# A minibinder against a mycobacterial enamine/imine deaminase

The target was an enamine/imine deaminase from Mycobacteriaceae.

Target sequence: MSRTQEESTVNIHYGPLWKYEGKTGYAEYVETSAVAGTLYISGQAGYSSSGELPKNDMRAQIRNTFANITELLKTANYPTNHVIKIHIYVTDMERALEAYDEVTEGLQQWGAAPTSVMTEVSRLASADMLCEIEAVAVR

Starting binder, 69 residues: SLDFLSRKQFTGRGLAELMNIVSAAGLDDEKLAELESMAENATGDAKKVLDTLVKIARKKLKAYKAANQ

This is the structural model for those sequences.
């Protein structure tokens, strides 16, 4: 394979950024133009690379969820800093708020400032799932 | 006002505002006391959220003081 990777021309314009303890968290809005492709990522849960779900561990599940989305971005050849939207589903808002630094760390590792919402739901697909994140990326 | 604390969902702006309150309260005793007063006066789901934020702010203030001694 001798073909070089095509340079991205997508423009991503961030509205006002919201930060937590110096880390970029969210943009008030994100506007995109010159989009060549859009990747819609189905909700990911906090399964480890070995397929195990850390029971009763919101922090580990958030970390694993970000890692799982990162692997999908790599597979699809989308830069992590091109994630423009997330929705965070949790089963316990108080536990999610206590672990919120895991979300800001995940966004920092991506170098991304997506639009965001976090929603408490009665349950996710299994009783052990505490967190699920869906995402959209562009290039 | 505090009515947004009763929601089952928070936008990016709402989350940032909540976490900025925690950050400010975690930096000194006066702001922590203000947050504690809000939690004492709150009811229902808003109180649940505020009690959690107080817990977080107390932890952060303790860590801040330890790091800046």
């Amino acid at each position: 394979m001798s073909r070089t990777q095509e340079e991205s021309t997508v423009n991503i314009h961030y509205g006002p950024l919201w930060k937590y303890e110096g880390k970029t968290g969210y943009a008030e809005y994100v506007e995109t133009s010159a989009v060549a492709g859009t990747l819609y990522i189905s909700g990911q849960a906090g399964y480890s690379s070995s397929g195990e779900l850390p029971k009763n561990d919101m922090r580990a599940q958030i970390r694993n969820t970000f890692a799982n989305i990162t692997e999908l971005l790599k597979t699809a050849n989308y830069p992590t800093n091109h994630v423009i939207k997330i929705h965070i589903y949790v089963t316990d808002m108080e536990r999610a708020l206590e672990a919120y630094d895991e979300v800001t760390e995940g966004l920092q590792q991506w170098g991304a400032a997506p639009t965001s919402v976090m929603t408490e739901v009665s349950r996710l697909a299994s009783a052990d799932m505490l967190c699920e994140i869906e995402a959209v990326a562009v290039r | 006002s505090l009515d947004f604390l009763s929601r089952k969902q928070f936008t990016g702006r709402g989350l940032a505002e909540l976490m900025n309150i925690v950050s400010a309260a975690g930096l000194d005793d006066e702001k922590l006391a203000e947050l504690e007063s809000m939690a004492e006066n709150a009811t229902g789901d808003a109180k649940k959220v505020l009690d959690t934020l107080v817990k977080i702010a107390r932890k952060k203030l303790k860590a801040y003081k330890a790091a800046n001694q």

The site on the target comprised a strand from Ser116 to Glu120, a helical surface formed by Met93, Glu94, Leu97, Glu98 and Tyr100, and a loop region bearing Trp18, Lys19, Tyr20, Glu21, Tyr26 and Glu28. All structures and binding outcomes here were computed, and none was measured.

Initially, binder Lys8 and Phe10 made backbone hydrogen bonds with target Glu120 and Met118. The binder's first helix lay against the aromatic residues of the site, and its third helix against target Glu94 and Glu98. Each design was made from the best one so far, called the parent, and compared with it.

## The two contacting helices and the strand

The Met19Leu, Thr52Lys variant was one to drop, predicted to bind worse than the parent. Binder Met19 had rested against target Tyr20, and binder Thr52 against target Glu94 and Glu98. A lysine might seem suited to those acids, but the design could not be placed reliably on the target, leaving the cause unresolved.

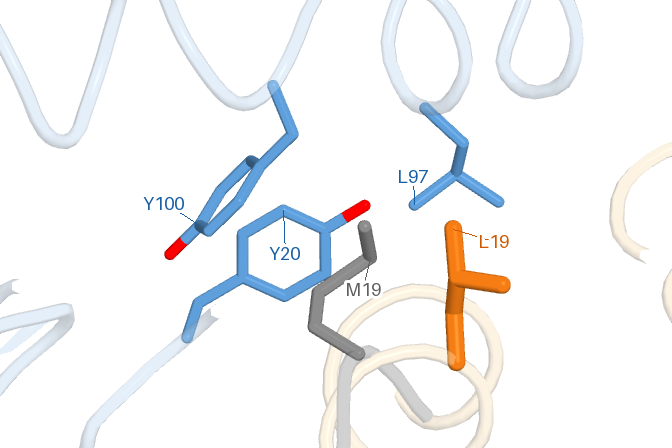
Met19Leu with target Tyr20, Leu97 and Tyr100, showing the old side chain in gray, the new one in orange and the target's residues in blue. These views use one predicted model apiece and draw its polar contacts as dashes; the description keeps to bonds found in a majority of the models.

Modeling suggested that, upon Leu27Lys, the binder gained a great deal of affinity, and this design became the parent. Neither side chain at this first-helix position made a lasting target contact. Nearby, however, binder Asn20 gained a hydrogen bond to the backbone of target Lys19 and contact with target Tyr20, while binder Ser23 bonded to target Glu21. The lysine may have acted indirectly, by changing how the helix sat against the loop.

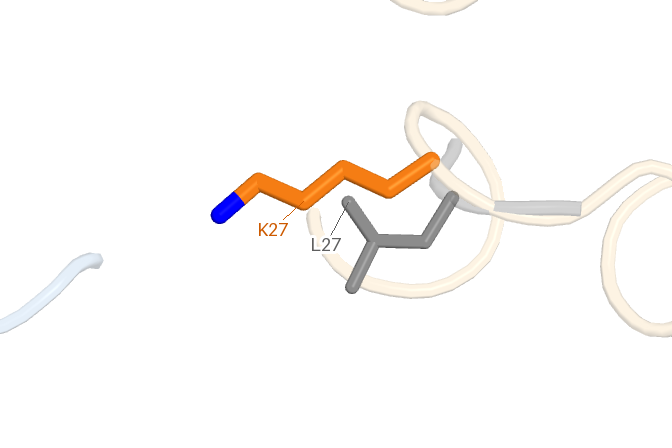
Leu27Lys, with no target residue near enough to draw.

With Gln9Lys and Thr52Phe, affinity was expected to fall sharply. In the binder's strand, Gln9 had touched target Val117 and Thr119 and hydrogen-bonded to the latter; lysine kept only Val117. Binder Phe52 still met target Glu94 and Glu98, but binder Lys55 lost its salt bridge to Glu98, and binder Lys60 its hydrogen bond to target Tyr20. Either a looser strand or a bulky ring among the acids could have been responsible.

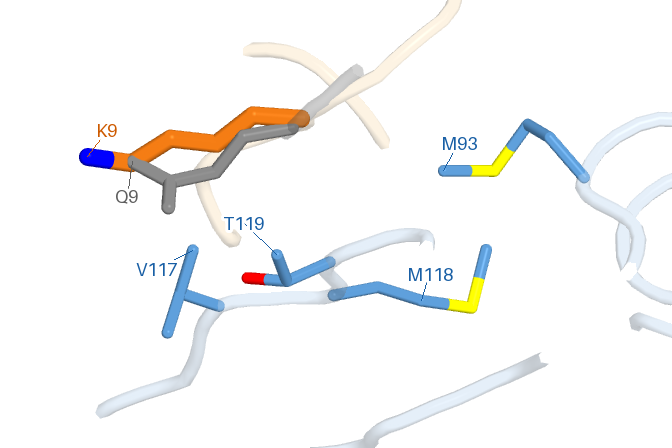
Gln9Lys with target Met93, Val117, Met118 and Thr119.

The Arg13Ser, Leu53Val variant was discarded, with far weaker predicted binding. Binder Ser13 kept the arginine's contact with target Trp18 and hydrogen-bonded to target Glu28, while Val53, in the binder's third helix, gave up a glancing contact with target Leu97. New contacts formed along the target's helical surface, but binder Thr52 left target Glu98, and binder Lys8 lost both its backbone bond and its salt bridge to target Glu120. The binder may have shifted at the expense of strand pairing.

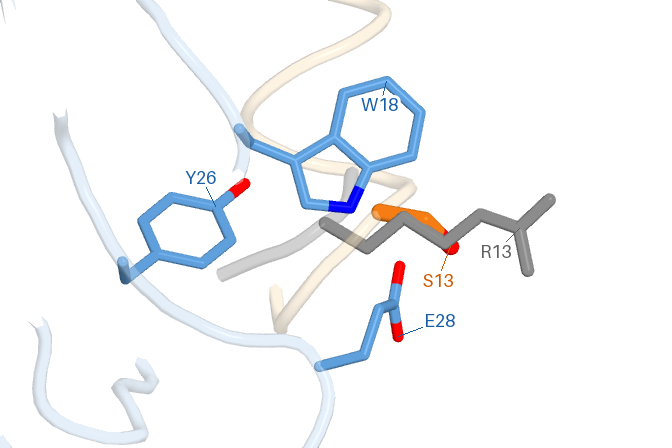
Arg13Ser beside target Trp18, Tyr26 and Glu28.

Upon Gln9Leu and Met19Phe, the binder lost much of its modeled affinity. Leucine could not supply the hydrogen bond from binder Gln9 to target Thr119, and phenylalanine put a rigid ring where flexible binder Met19 had met target Tyr20 and Tyr100. Both were plausible costs, though no dependable complex emerged to distinguish them.

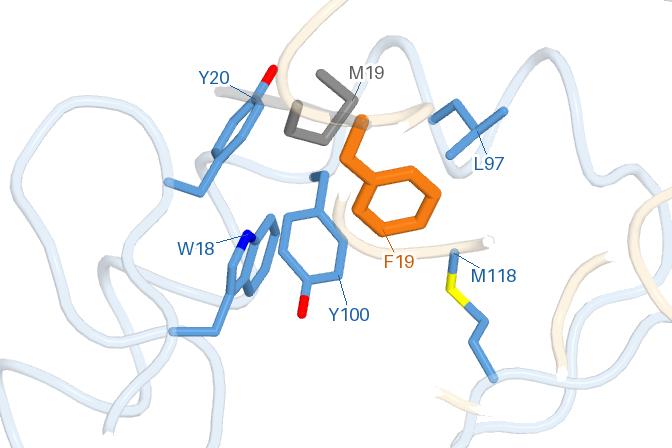
Met19Phe among target Trp18, Tyr20, Leu97, Tyr100 and Met118.

## The first helix and its surroundings

With Asn20Ala alone, affinity was predicted to decrease greatly. Alanine kept neither the asparagine's hydrogen bond to the backbone of target Lys19 nor its contact with target Tyr20. Binder Ile56 also left target Leu97, and a new salt bridge from binder Arg13 to target Glu28 did not compensate. This single mutation gave good evidence that the asparagine mattered, probably because its amide secured the target loop.

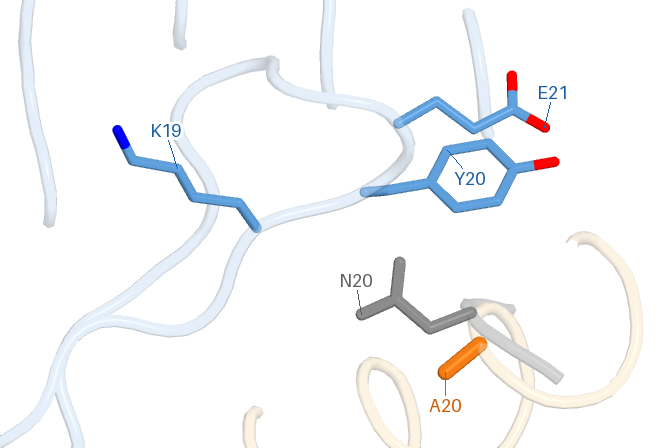
Asn20Ala facing target Lys19, Tyr20 and Glu21.

The Gln9Leu, Gly12Phe variant was rejected as a much poorer predicted binder, and it had no trustworthy binding mode. Gly12, early in the binder's first helix, had made a backbone hydrogen bond with target Ser116, an approach that probably left little room for a ring. The leucine again removed the amide that bonded to target Thr119, so the blame could not be divided.

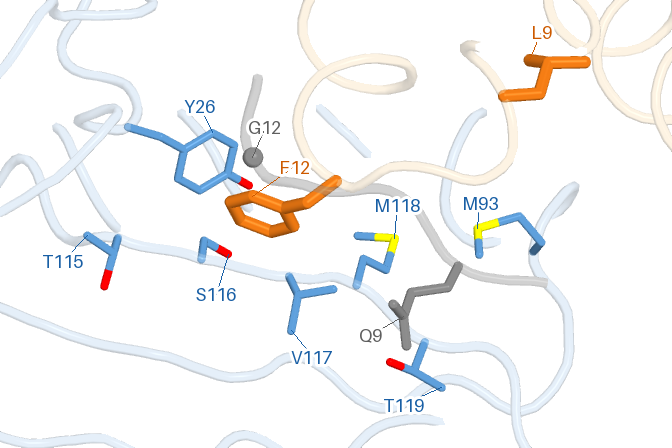
Gly12Phe and Gln9Leu, laid onto the parent's pose, with target Tyr26, Met93, Thr115, Ser116, Val117, Met118 and Thr119.

Modeling indicated a large loss of affinity upon Gly14Asn and Lys27Leu. Neither first-helix position had held a consistent target contact, and the variant's placement was uncertain, so contacts offered no explanation. Undoing the beneficial Leu27Lys likely contributed, although the asparagine's effect was not isolated.

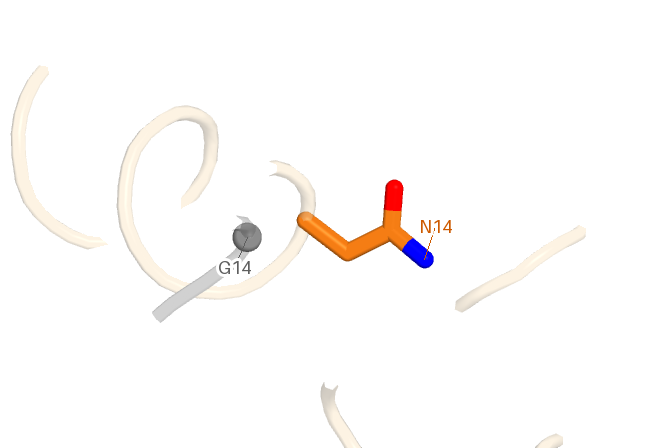
Gly14Asn, with no target residue within drawing distance.

With Leu15Ile and Ser23Glu, affinity was expected to increase, and both were carried forward in the new parent. Binder Ile15 kept the leucine's contacts with target Tyr26 and Tyr100 but released Met118. Binder Glu23 stayed against target Glu21, now hydrogen-bonding to its backbone. Binder Ala16 reached target Tyr20 and binder Lys55 settled against target Glu98, although binder Ile56 and Lys60 lost their links to target Leu97 and Tyr20. The helix may have fitted the loop better, through either mutation or both.

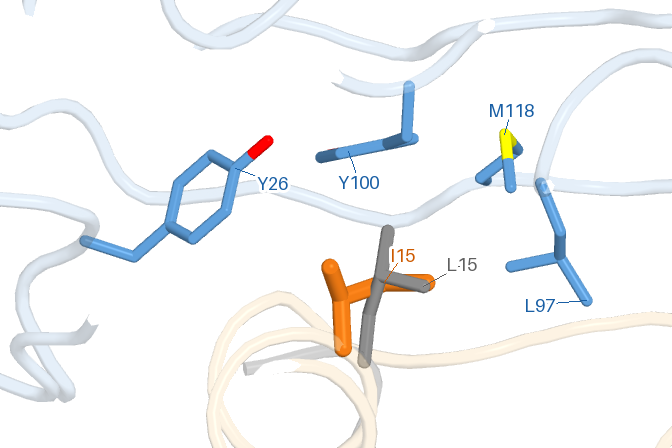
Leu15Ile with target Tyr26, Leu97, Tyr100 and Met118.

The Ile15Leu, Ile56Trp variant was set aside, its computed binding far worse and its orientation unresolved. Binder Ile15 had touched target Tyr26 and Tyr100, and Ile56, in the binder's third helix, had touched target Glu98. Earlier parents had accommodated Leu15, so the large tryptophan seemed the likelier disruption.

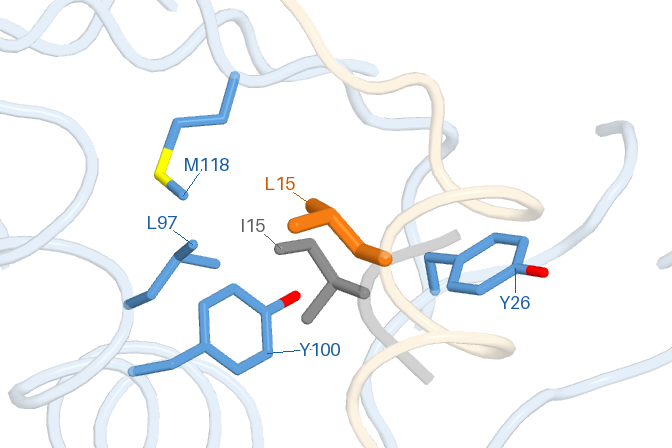
Ile15Leu near target Tyr26, Leu97, Tyr100 and Met118.

Upon Gly12Tyr and Ile56Asn, the models suggested a steep loss of affinity. No convincing arrangement was found for this design either. A ring at binder position 12 may again have obstructed the backbone's approach to target Ser116, while asparagine removed the aliphatic surface that had lain against target Glu98.

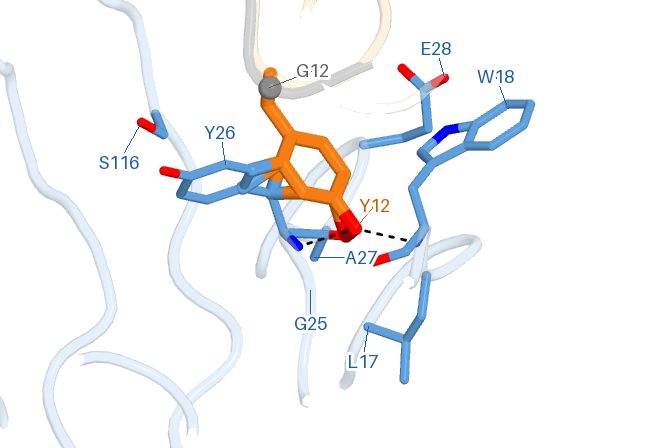
Gly12Tyr with target Leu17, Trp18, Gly25, Tyr26, Ala27, Glu28 and Ser116.

## The strand edge and the aromatic loop

With Gln9Tyr and Met19Tyr, affinity was predicted to drop substantially. Locally, little looked amiss: binder Tyr9 retained target Val117 and Thr119, and binder Tyr19 kept target Tyr20 while adding Tyr100 and a hydrogen bond to the Leu97 backbone. However, binder Ile15, Ala16 and Asn20 lost their respective links to target Tyr26, Tyr20 and Lys19. The larger side chains may have levered the helix away from the loop.

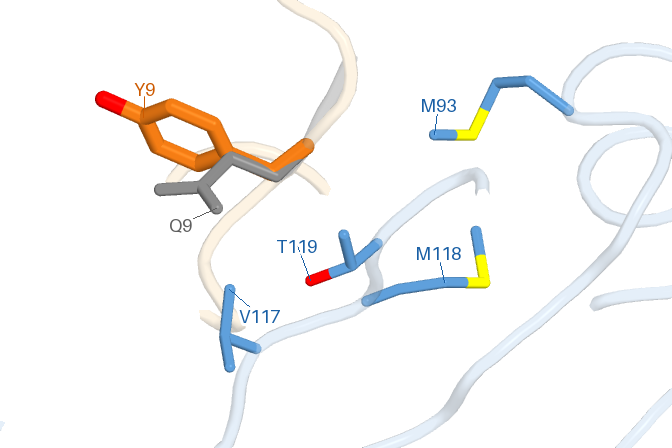
Gln9Tyr alongside target Met93, Val117, Met118 and Thr119.

The Gly12Leu, Asn20Glu variant was not kept, being predicted to bind far more weakly. Binder Leu12 touched target Tyr26 and Ser116 but lacked the glycine's backbone bond, and binder Ile15 moved from Tyr26 to target Met118. Binder Glu20 bonded to target Trp18 in place of the contacts with target Lys19 and Tyr20. A charged carboxylate cannot donate a hydrogen bond as an amide can, which may explain the switch.

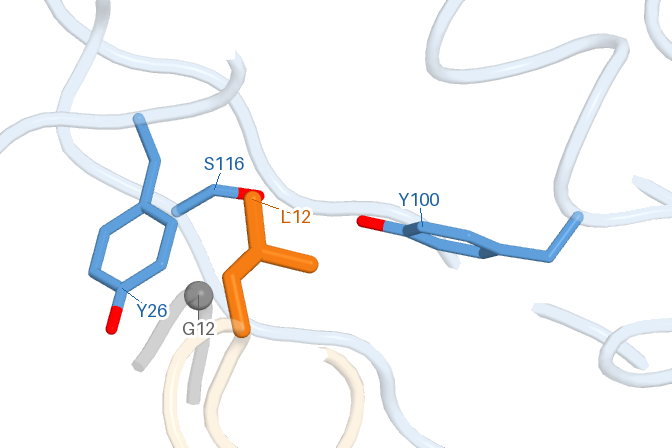
Gly12Leu with target Tyr26, Tyr100 and Ser116.

Modeling suggested that Arg13Phe with Glu23Lys cost the binder much of its affinity. Binder position 13 exchanged target Trp18 for target Pro16 and Glu28. Binder Lys23, despite its complementary charge, only grazed target Glu21 and lacked the backbone bond. Binder Ala16 and Asn20 both left target Tyr20, and the bond to target Lys19 broke, pointing to a general loosening along the loop.

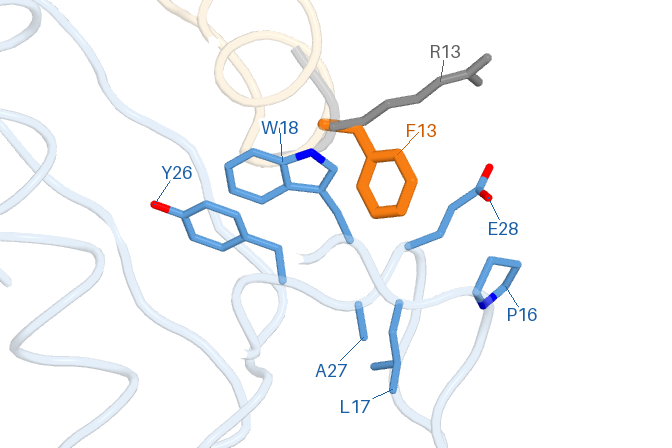
Arg13Phe with target Pro16, Leu17, Trp18, Tyr26, Ala27 and Glu28.

With Ile15Leu and Val49Ile, affinity was expected to decrease. In the binder's third helix, Ile49 added target Met93 and Glu94 to the valine's contact with Leu97. Binder Leu15, however, traded target Tyr26 for Met118, and binder Ala16 and Lys48 lost target Tyr20 and Glu94, respectively. Binder Glu23 sat near the like charge of target Glu21 without its backbone bond. These costs apparently outweighed the added packing.

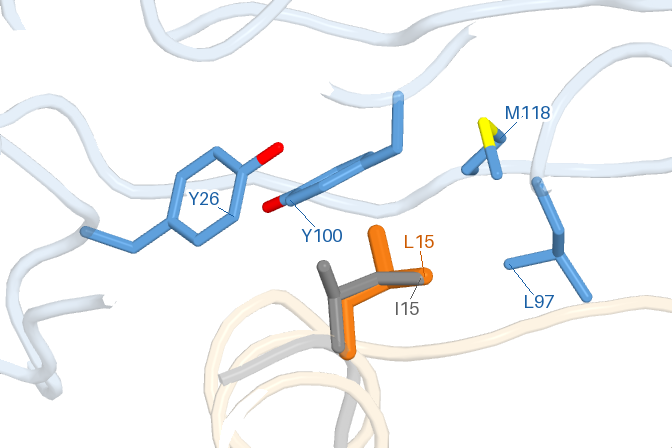
Ile15Leu shown with target Tyr26, Leu97, Tyr100 and Met118.

The Phe10Ile, Glu23Arg variant was passed over for weaker predicted binding. In the binder's strand, Ile10 preserved both the contact with target Met93 and the backbone bond to Met118. Binder Arg23 touched target Glu21 without bonding to its backbone, binder Ile15 lost target Tyr26, and binder Ala16 and Asn20 lost target Tyr20. Again a positive residue at position 23 accompanied a poorer fit to the loop, though it was never tested alone.

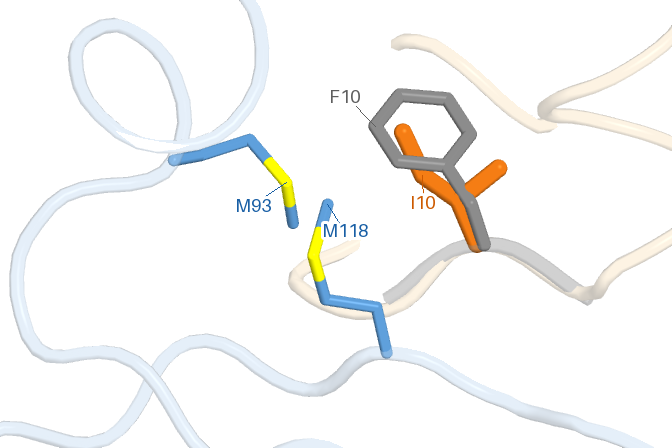
Phe10Ile beside target Met93 and Met118.

Upon Gly14Glu and Thr43Glu, the binder showed a large gain in modeled affinity, and both mutations were kept. Neither position, in the first helix and a binder loop respectively, made a persistent target contact before or after, so contacts did not explain the result. Glutamate favors a helix more than glycine does and may have steadied the binding surface, but the two mutations were not separated.

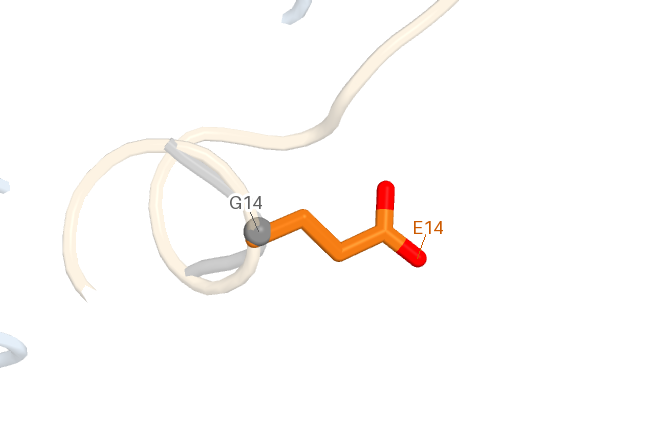
Gly14Glu, with no target residue close enough to show.

## The whole interface

That last design was the best overall, predicted to bind far better than the start. It carried Gly14Glu, Leu15Ile, Ser23Glu, Leu27Lys and Thr43Glu.

Final sequence: SLDFLSRKQFTGREIAELMNIVEAAGKDDEKLAELESMAENAEGDAKKVLDTLVKIARKKLKAYKAANQ

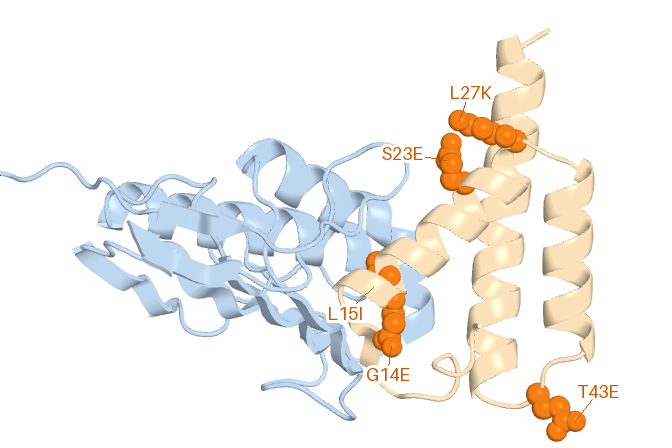
The final complex, with the target in pale blue, the binder in pale orange and side chains that differ from the start as orange spheres.

Along the target's strand, the predictions favored backbone pairing from binder Lys8, Phe10 and Gly12 to target Glu120, Met118 and Ser116, with glutamine at binder position 9. At the loop and aromatic patch, they favored binder Arg13 against target Trp18 and Glu28, modest nonpolar side chains at binder Ile15, Ala16 and Met19, and, most clearly, the amide of binder Asn20 at the backbone of target Lys19. Binder Lys48, Thr52, Lys55 and Ile56 covered target Glu94 and Glu98 with a mix of positive charge and compact packing, while binder Lys60 paired with target Glu21.

The predictions argued against enlarging binder Gly12, replacing Gln9, putting aromatic rings at binder positions 13, 19, 52 or 56, and making position 23 positive, although all of this evidence came from paired mutations. Added contacts generally did not pay when the hold on the loop or strand slipped. The largest predicted gains came from charged residues at binder position 27, and at 14 and 43 together, which left the contacting side chains unchanged.